# Changing a minibinder against a DJ-1/PfpI domain protein

The starting design was a helical minibinder of 64 residues, modelled with its second and third helices against a bacterial DJ-1/PfpI domain-containing protein. All structures and binding effects here are a prediction model's presumably sensible guesses, and none was measured.

Target: MTDKRIAIVLIDEFADWELGLFAAAARAWLGSSIVHYTPGGRVVRSMGGLSVTPEAALEDLTLEDFDALAVIGSSGWEAPDAPDVGPILRAALLAERPVGAICGGTLAAARAGILKERRHTSNAADYLRDHVPDYDGSHYVETPRAVIDGGLVTAPGSAPASFATGLLGLIWPDHPVVGELTAMISAEHRAA

Starting design: SGKRVAEIIARVVEDEEEKPLYESALALYVERLEASGAIDVDAMTDDELEAKLRRRLALIKGEV

Co-folded model of the target and the binder:
């Protein structure tokens, strides 16, 4: 029941706040294992200055390793030498494994072609258009929250909370803790 | 029947550079659909199953 394995893709300058809520809730409250993957298995440094030693090299990631996959944002996804995660993203969705992509991670999703026929969002439509020449924005949703479509969660970097609850909800669709967490993390922003 | 499904999947992905990965992914997809009752592969023709899998792959790749 709580033996899910979640693969998390991190590259240099990853946005700590986009990882923290999702990964901590999944591991500590829902009992999943978390495995961090980085290019070459190298140590990466976060935006917040953490040095992270991954459990595995990104190049070794395959479908047998995870039940869900999350691509955490970084300005590094804007670079021409950003890792190509398109094959694993497409395979995960083919196999109906939940996939999340947030902030700069949505560039990886756009390059994979998985946004074209799905409702999705990002930091801005221009963000995707400016960095992905073939980007088709026909299904882009202007919203400050995560968008969920067909097993894929996409979000702006400013929406880590709905990214976390959206992806958790796909991994555990009826687990009562997900609803409790959603209520808890929304409380800070409620009018009352 | 498992061999039948595997042969159909192999035809669907035969021209893909990521063939082994997509073979694995489509096998899992069919397993989940059967387990949930969404399909019954014994009630489908080979052409129906193949067409379903080709549409799935094209959609995921953004080719539709």

Binder helix 2 laid Leu21, Tyr22, Ala25 and Leu28 along the target helix spanning Pro87 to Ala95, while binder Tyr29 and Arg32 reached target Glu96. From binder helix 3, Arg56, Leu57 and Ile60 gathered around target Leu94. Below, residues belong to the binder unless marked as the target's.

## Step 1: p.Glu18Arg, p.Tyr29Ile, p.Leu57Tyr

Loop residue Glu18 touched target Pro87, Tyr29 target Glu96, and Leu57 target Leu94. The variant was predicted to bind far more weakly. It could not be placed reliably, so the charge reversal and the two size changes all remained suspects.

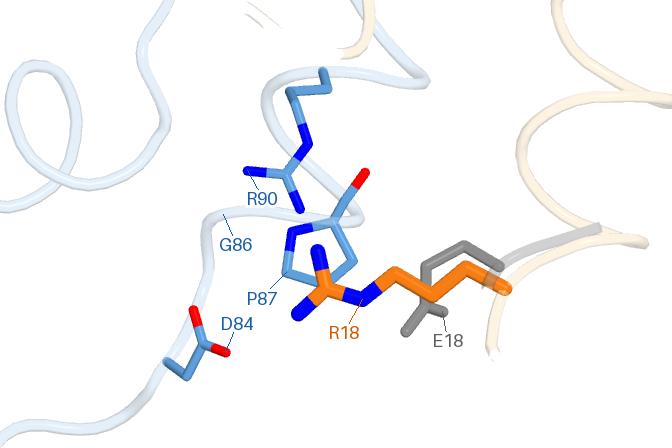
p.Glu18Arg overlaid on the earlier pose, with the old side chain gray, the new one orange, and target Asp84, Gly86, Pro87 and Arg90 blue. Here and below, any dashes link polar atoms that lie close in one sampled model; the text follows the consensus of the predictions, so the two can differ.

## Step 2: p.Leu28Val

Leu28, in helix 2, rested against target Ala95. Valine was superior by the score and was carried forward. It kept that contact, although Leu21 lost target Leu63. The shorter side chain may have fitted more comfortably, but the contacts offered no clear explanation.

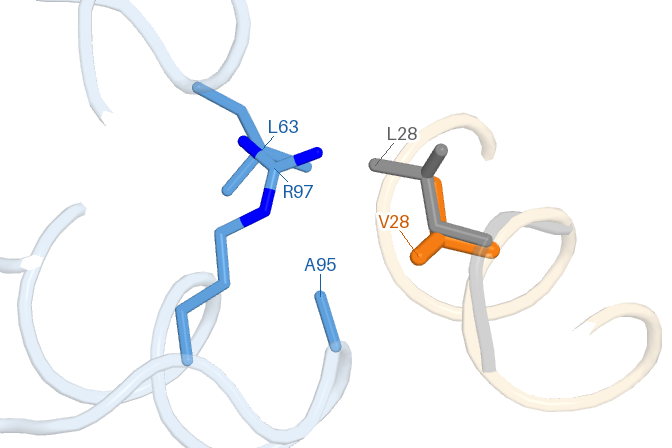
p.Leu28Val beside target Leu63, Ala95 and Arg97.

## Step 3: p.Ser24Lys

Ser24, in helix 2, only grazed target Leu63 and Glu64. Predicted binding was essentially unchanged, and serine stayed. Lysine reached both residues and formed a salt bridge with the glutamate, perhaps gaining no more than it cost to desolvate and order a flexible chain.

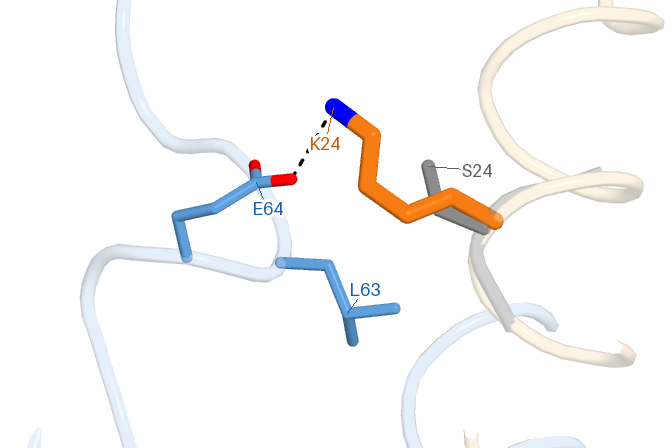
p.Ser24Lys beside target Leu63 and Glu64.

## Step 4: p.Tyr29Phe

Tyr29 lay against Glu96 in a target loop. Without its hydroxyl, the design was predicted to bind more weakly. Phenylalanine kept the contact, so the cause was unclear, though a polar ring edge might better suit a charged neighbour.

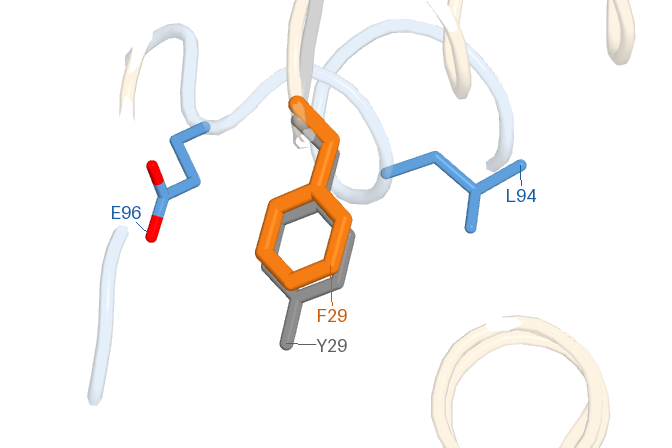
p.Tyr29Phe near target Leu94 and Glu96.

## Step 5: p.Ser24Lys, p.Lys61Met

Ser24 skimmed target Leu63 and Glu64, while Lys61, in helix 3, leaned on target Arg90. The pair was predicted to bind more tightly and became the best design so far.

Lys24 again bridged to target Glu64, Met61 kept the arginine contact, and Tyr22 gained packing against target Pro87, Arg90 and Ala91. Since Lys24 alone had been neutral, methionine seemed to make the difference, at least alongside it. It plausibly preserved a long packing surface while removing a positive charge beside the arginine.

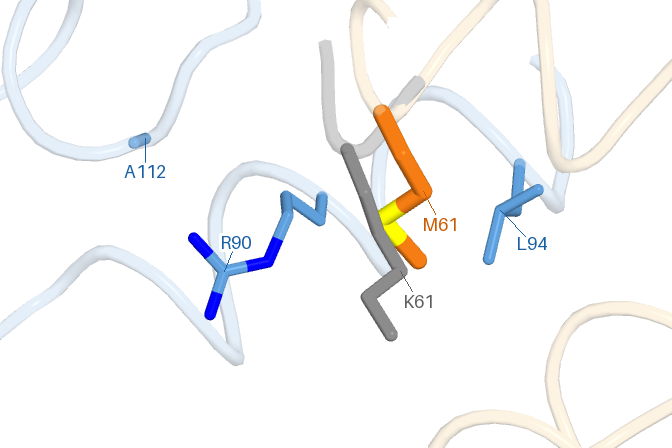
p.Lys61Met with target Arg90, Leu94 and Ala112.

## Step 6: p.Arg11Glu, p.Arg56Phe

Arg11, in helix 1, had no lasting target contact, whereas Arg56 hydrogen-bonded to the backbone of target Leu93 and Leu94. The result was far inferior by the score and had no dependable pose. Phenylalanine cannot donate those bonds, a likely cause, though the charge reversal may have contributed.

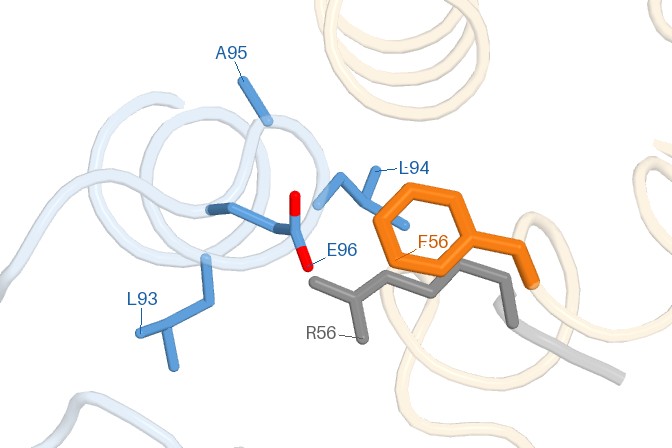
p.Arg56Phe overlaid on the earlier pose, with target Leu93 through Glu96.

## Step 7: p.Val28Ala, p.Met61Lys

Val28 touched target Ala95, and Met61 target Arg90. Much weaker binding was predicted for this pair. Ala28 scarcely reached the target, and although Lys61 still met the arginine, Tyr22 lost target Pro87 and Ala91 and Lys24 lost target Leu63. Restoring lysine probably undid the earlier gain, with alanine too small to maintain helix 2's packing.

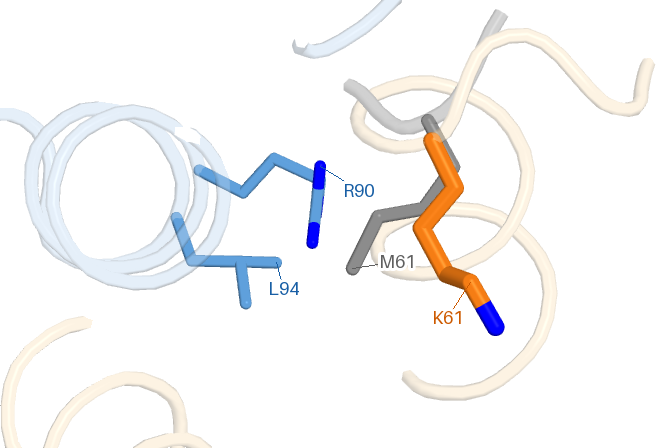
p.Met61Lys beside target Arg90 and Leu94.

## Step 8: p.Ala25Phe, p.Val28Met, p.Val64His

Ala25 sat against target Ala91 and Leu94, Val28 against target Ala95, and terminal Val64 against target Glu117. By the score, this combination was far inferior. No convincing pose emerged, possibly because two enlarged side chains on one face of helix 2 held it off the target.

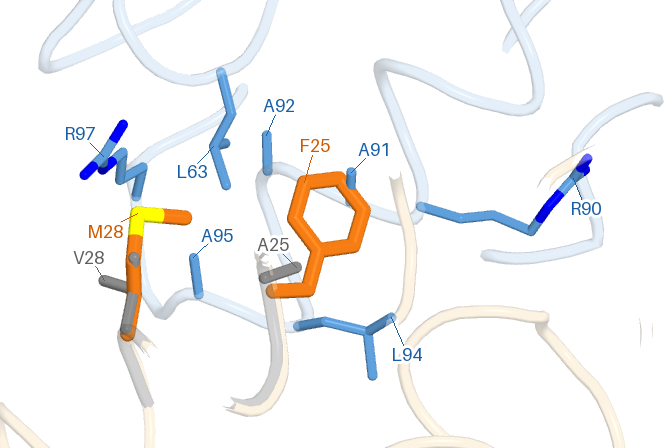
p.Ala25Phe and p.Val28Met overlaid on the earlier pose, near target Ala91, Leu94 and Ala95.

## Step 9: p.Ala25Ile, p.Arg56His, p.Leu59Met

Ala25 and Arg56 both met target Leu94. Leu59, in helix 3, touched target Glu117 and made a backbone hydrogen bond to target Arg118. The variant was predicted to bind much more weakly, and its placement was uncertain. Crowding at position 25 and histidine's shorter reach were plausible causes that this step could not separate.

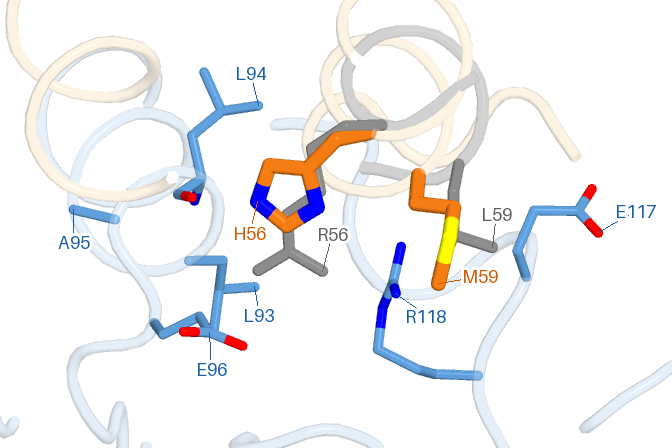
p.Leu59Met and p.Arg56His overlaid on the earlier pose, with target Leu93, Leu94, Glu117 and Arg118.

## Step 10: p.Glu18Gln, p.Lys24Tyr

Glu18 contacted target Pro87, and Lys24 paired with target Glu64. Replacing both gave a design far inferior by the score, without a trustworthy pose. Tyrosine could not keep the salt bridge, but serine had managed without one, so ring bulk or the lost charge at position 18 seemed likelier explanations.

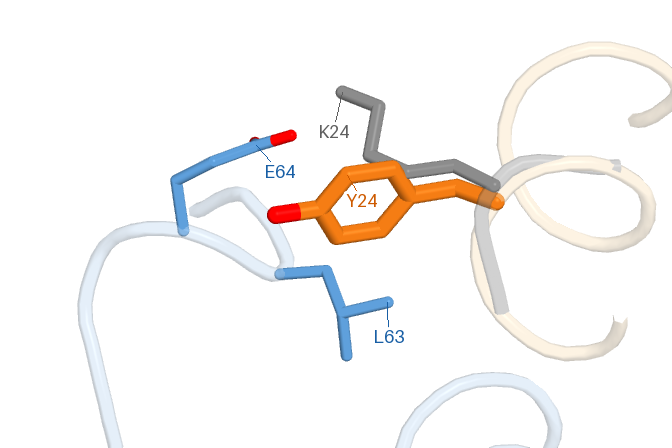
p.Lys24Tyr overlaid on the earlier pose, beside target Leu63 and Glu64.

## Step 11: p.Arg32Pro, p.Arg56Tyr, p.Gly62Ala

Arg32 formed a salt bridge with target Glu96, Arg56 held the target backbone, and loop residue Gly62 made a backbone hydrogen bond to target Lys116. Predicted binding weakened sharply, and the binder adopted a different pose. Tyr56 hydrogen-bonded to target Glu96 and the backbone of target Leu94, but Pro32 had no persistent contact and Ala62 only glancing ones. Proline may have disrupted helix 2 besides removing the salt bridge.

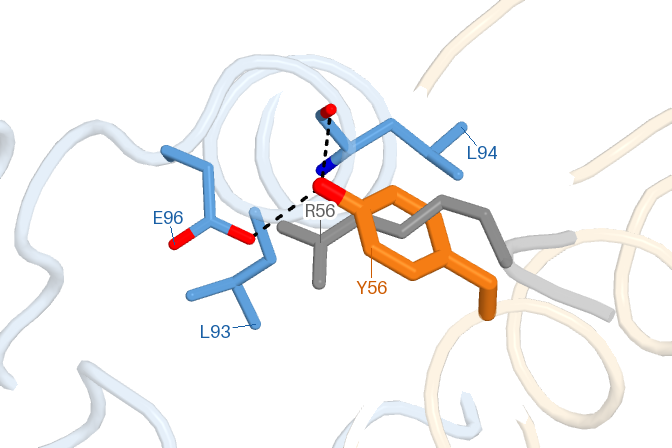
p.Arg56Tyr with target Leu93, Leu94 and Glu96.

## Step 12: p.Glu17Asp, p.Lys52Leu, p.Leu59Tyr

Neither Glu17, in a loop, nor Lys52, in helix 3, consistently touched the target; Leu59 met target Glu117 and Arg118. This variant was predicted to bind more tightly, and all three changes entered the best design so far.

Asp17 and Leu52 stayed off the interface. Tyr59 kept only the backbone bond to target Arg118, and Gly62 lost its bond to target Lys116. The contacts did not explain the gain, which might have arisen within the binder's own fold.

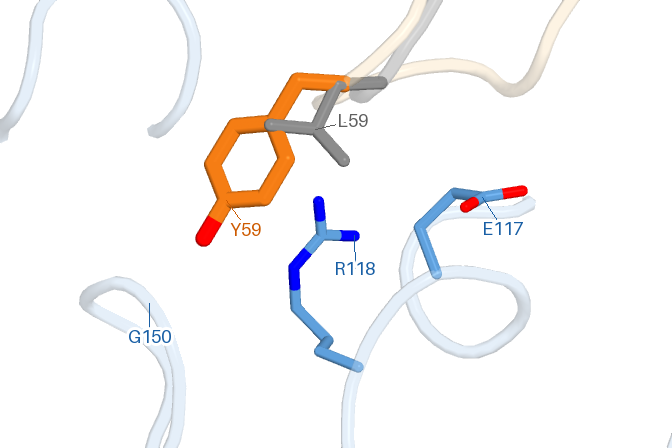
p.Leu59Tyr near target Glu117, Arg118 and Gly150.

## Step 13: p.Ala25Ile

Ala25 pointed its methyl group at target Ala91 and Leu94. Isoleucine alone made the design far inferior by the score, with no reliable placement. The helices probably approached too closely for a branched side chain, consistent with steps 8 and 9.

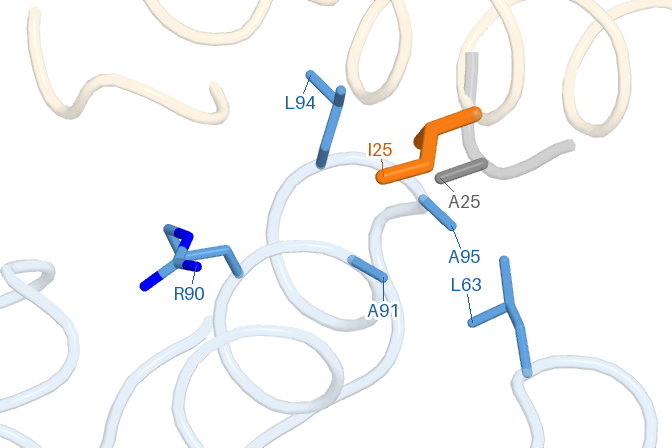
p.Ala25Ile among target Arg90, Ala91, Leu94 and Ala95.

## Step 14: p.Ile60Lys

Ile60, in helix 3, nestled against target Leu93 and Leu94. With lysine, the design was predicted to bind far more weakly. Lys60 made a backbone hydrogen bond to target Arg118 but brought like charges together and abandoned both leucines, which likely accounted for the loss. Tyr22 also lost its packing against target Arg90, and Tyr59 its backbone bond.

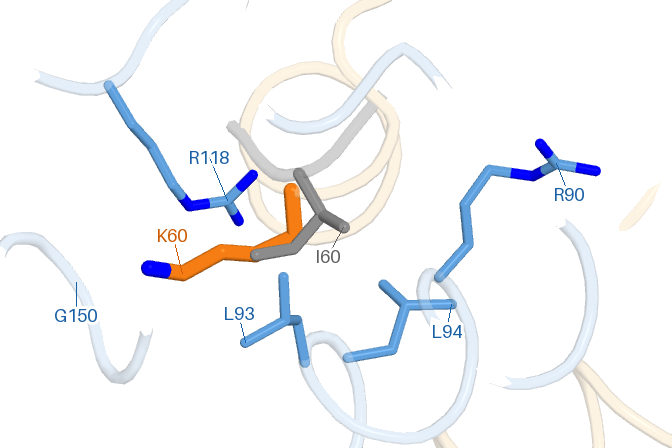
p.Ile60Lys with target Arg90, Leu93, Leu94 and Arg118.

## Step 15: p.Ile60Phe

Here an aromatic ring replaced Ile60 against the same two target leucines. The score marked it as far inferior. Phe60 kept both contacts and added target Arg118, but Tyr22 again lost its packing against target Arg90. Shape apparently mattered as well as hydrophobicity.

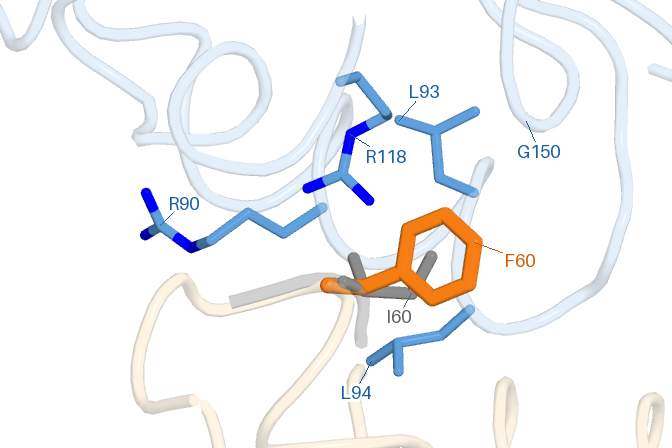
p.Ile60Phe with target Arg90, Leu93, Leu94 and Arg118.

## Step 16: p.Arg56Pro, p.Ile60Val

Arg56 and Ile60 both engaged target Leu93 and Leu94. The prediction was for much weaker binding. Val60 kept the leucines and reached target Arg90, whereas Pro56 lost the hydrogen bonds and hardly met the target. Arg32 and Tyr59 also lost contacts, though Gly62 regained target Lys116. Proline within helix 3 was the likelier cause, but valine was never tested alone.

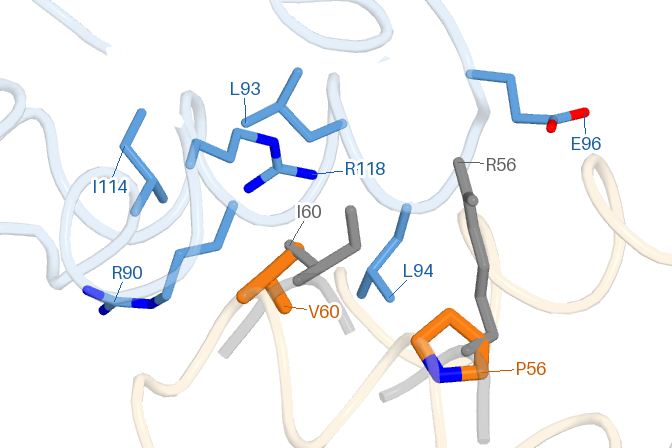
p.Arg56Pro and p.Ile60Val near target Arg90, Leu93, Leu94 and Glu96.

## Step 17: p.Glu18Asp, p.Lys24Asp, p.Ile60Phe

Glu18 touched target Pro87, Lys24 target Leu63 and Glu64, and Ile60 the target's leucine pair. The combination was far inferior by the score and had no credible pose. Phe60 had already been costly alone, and Asp24 probably added repulsion from target Glu64.

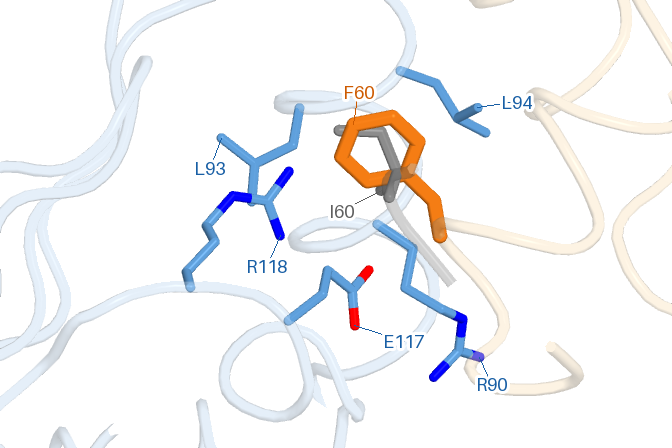
p.Ile60Phe near target Leu93, Leu94, Glu117 and Arg118.

## What this target wants from a binder

The best design came from step 12 and was predicted to bind far more tightly than the start, with a confidently modelled interface. It carried p.Glu17Asp, p.Ser24Lys, p.Leu28Val, p.Lys52Leu, p.Leu59Tyr and p.Lys61Met.

Final design: SGKRVAEIIARVVEDEDEKPLYEKALAVYVERLEASGAIDVDAMTDDELEALLRRRLAYIMGEV

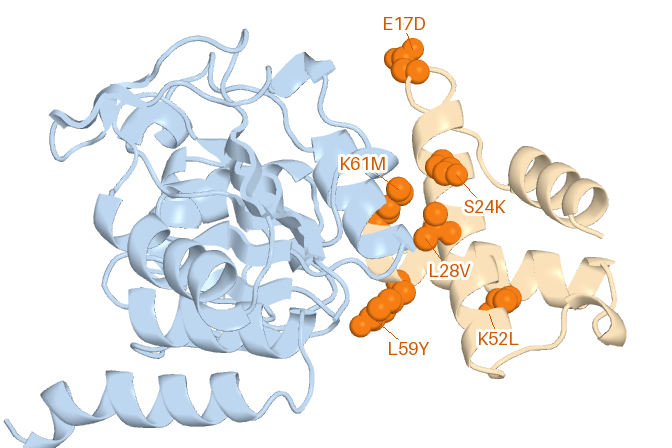
The final complex, with the target pale blue, the binder pale orange, and side chains differing from the start as orange spheres.

The predictions favored a closely fitted, largely nonpolar face over target Pro87 to Ala95. On helix 2, that meant Leu21 and Tyr22 (neither was varied), a tiny Ala25 and a compact Val28. On helix 3, Leu57 and Ile60 covered target Leu94, with uncharged Met61 beside target Arg90.

Around this core, they favored polar partners: Arg56 for the backbone of target Leu93 and Leu94, and Tyr29 and Arg32 for target Glu96. Lys24 paired with target Glu64 but brought no gain alone.

Single changes argued against bulk at position 25, lysine or phenylalanine at 60, and removing the Tyr29 hydroxyl. Combined changes argued, less directly, against replacing Glu18 or Arg56 and against proline in either contacting helix.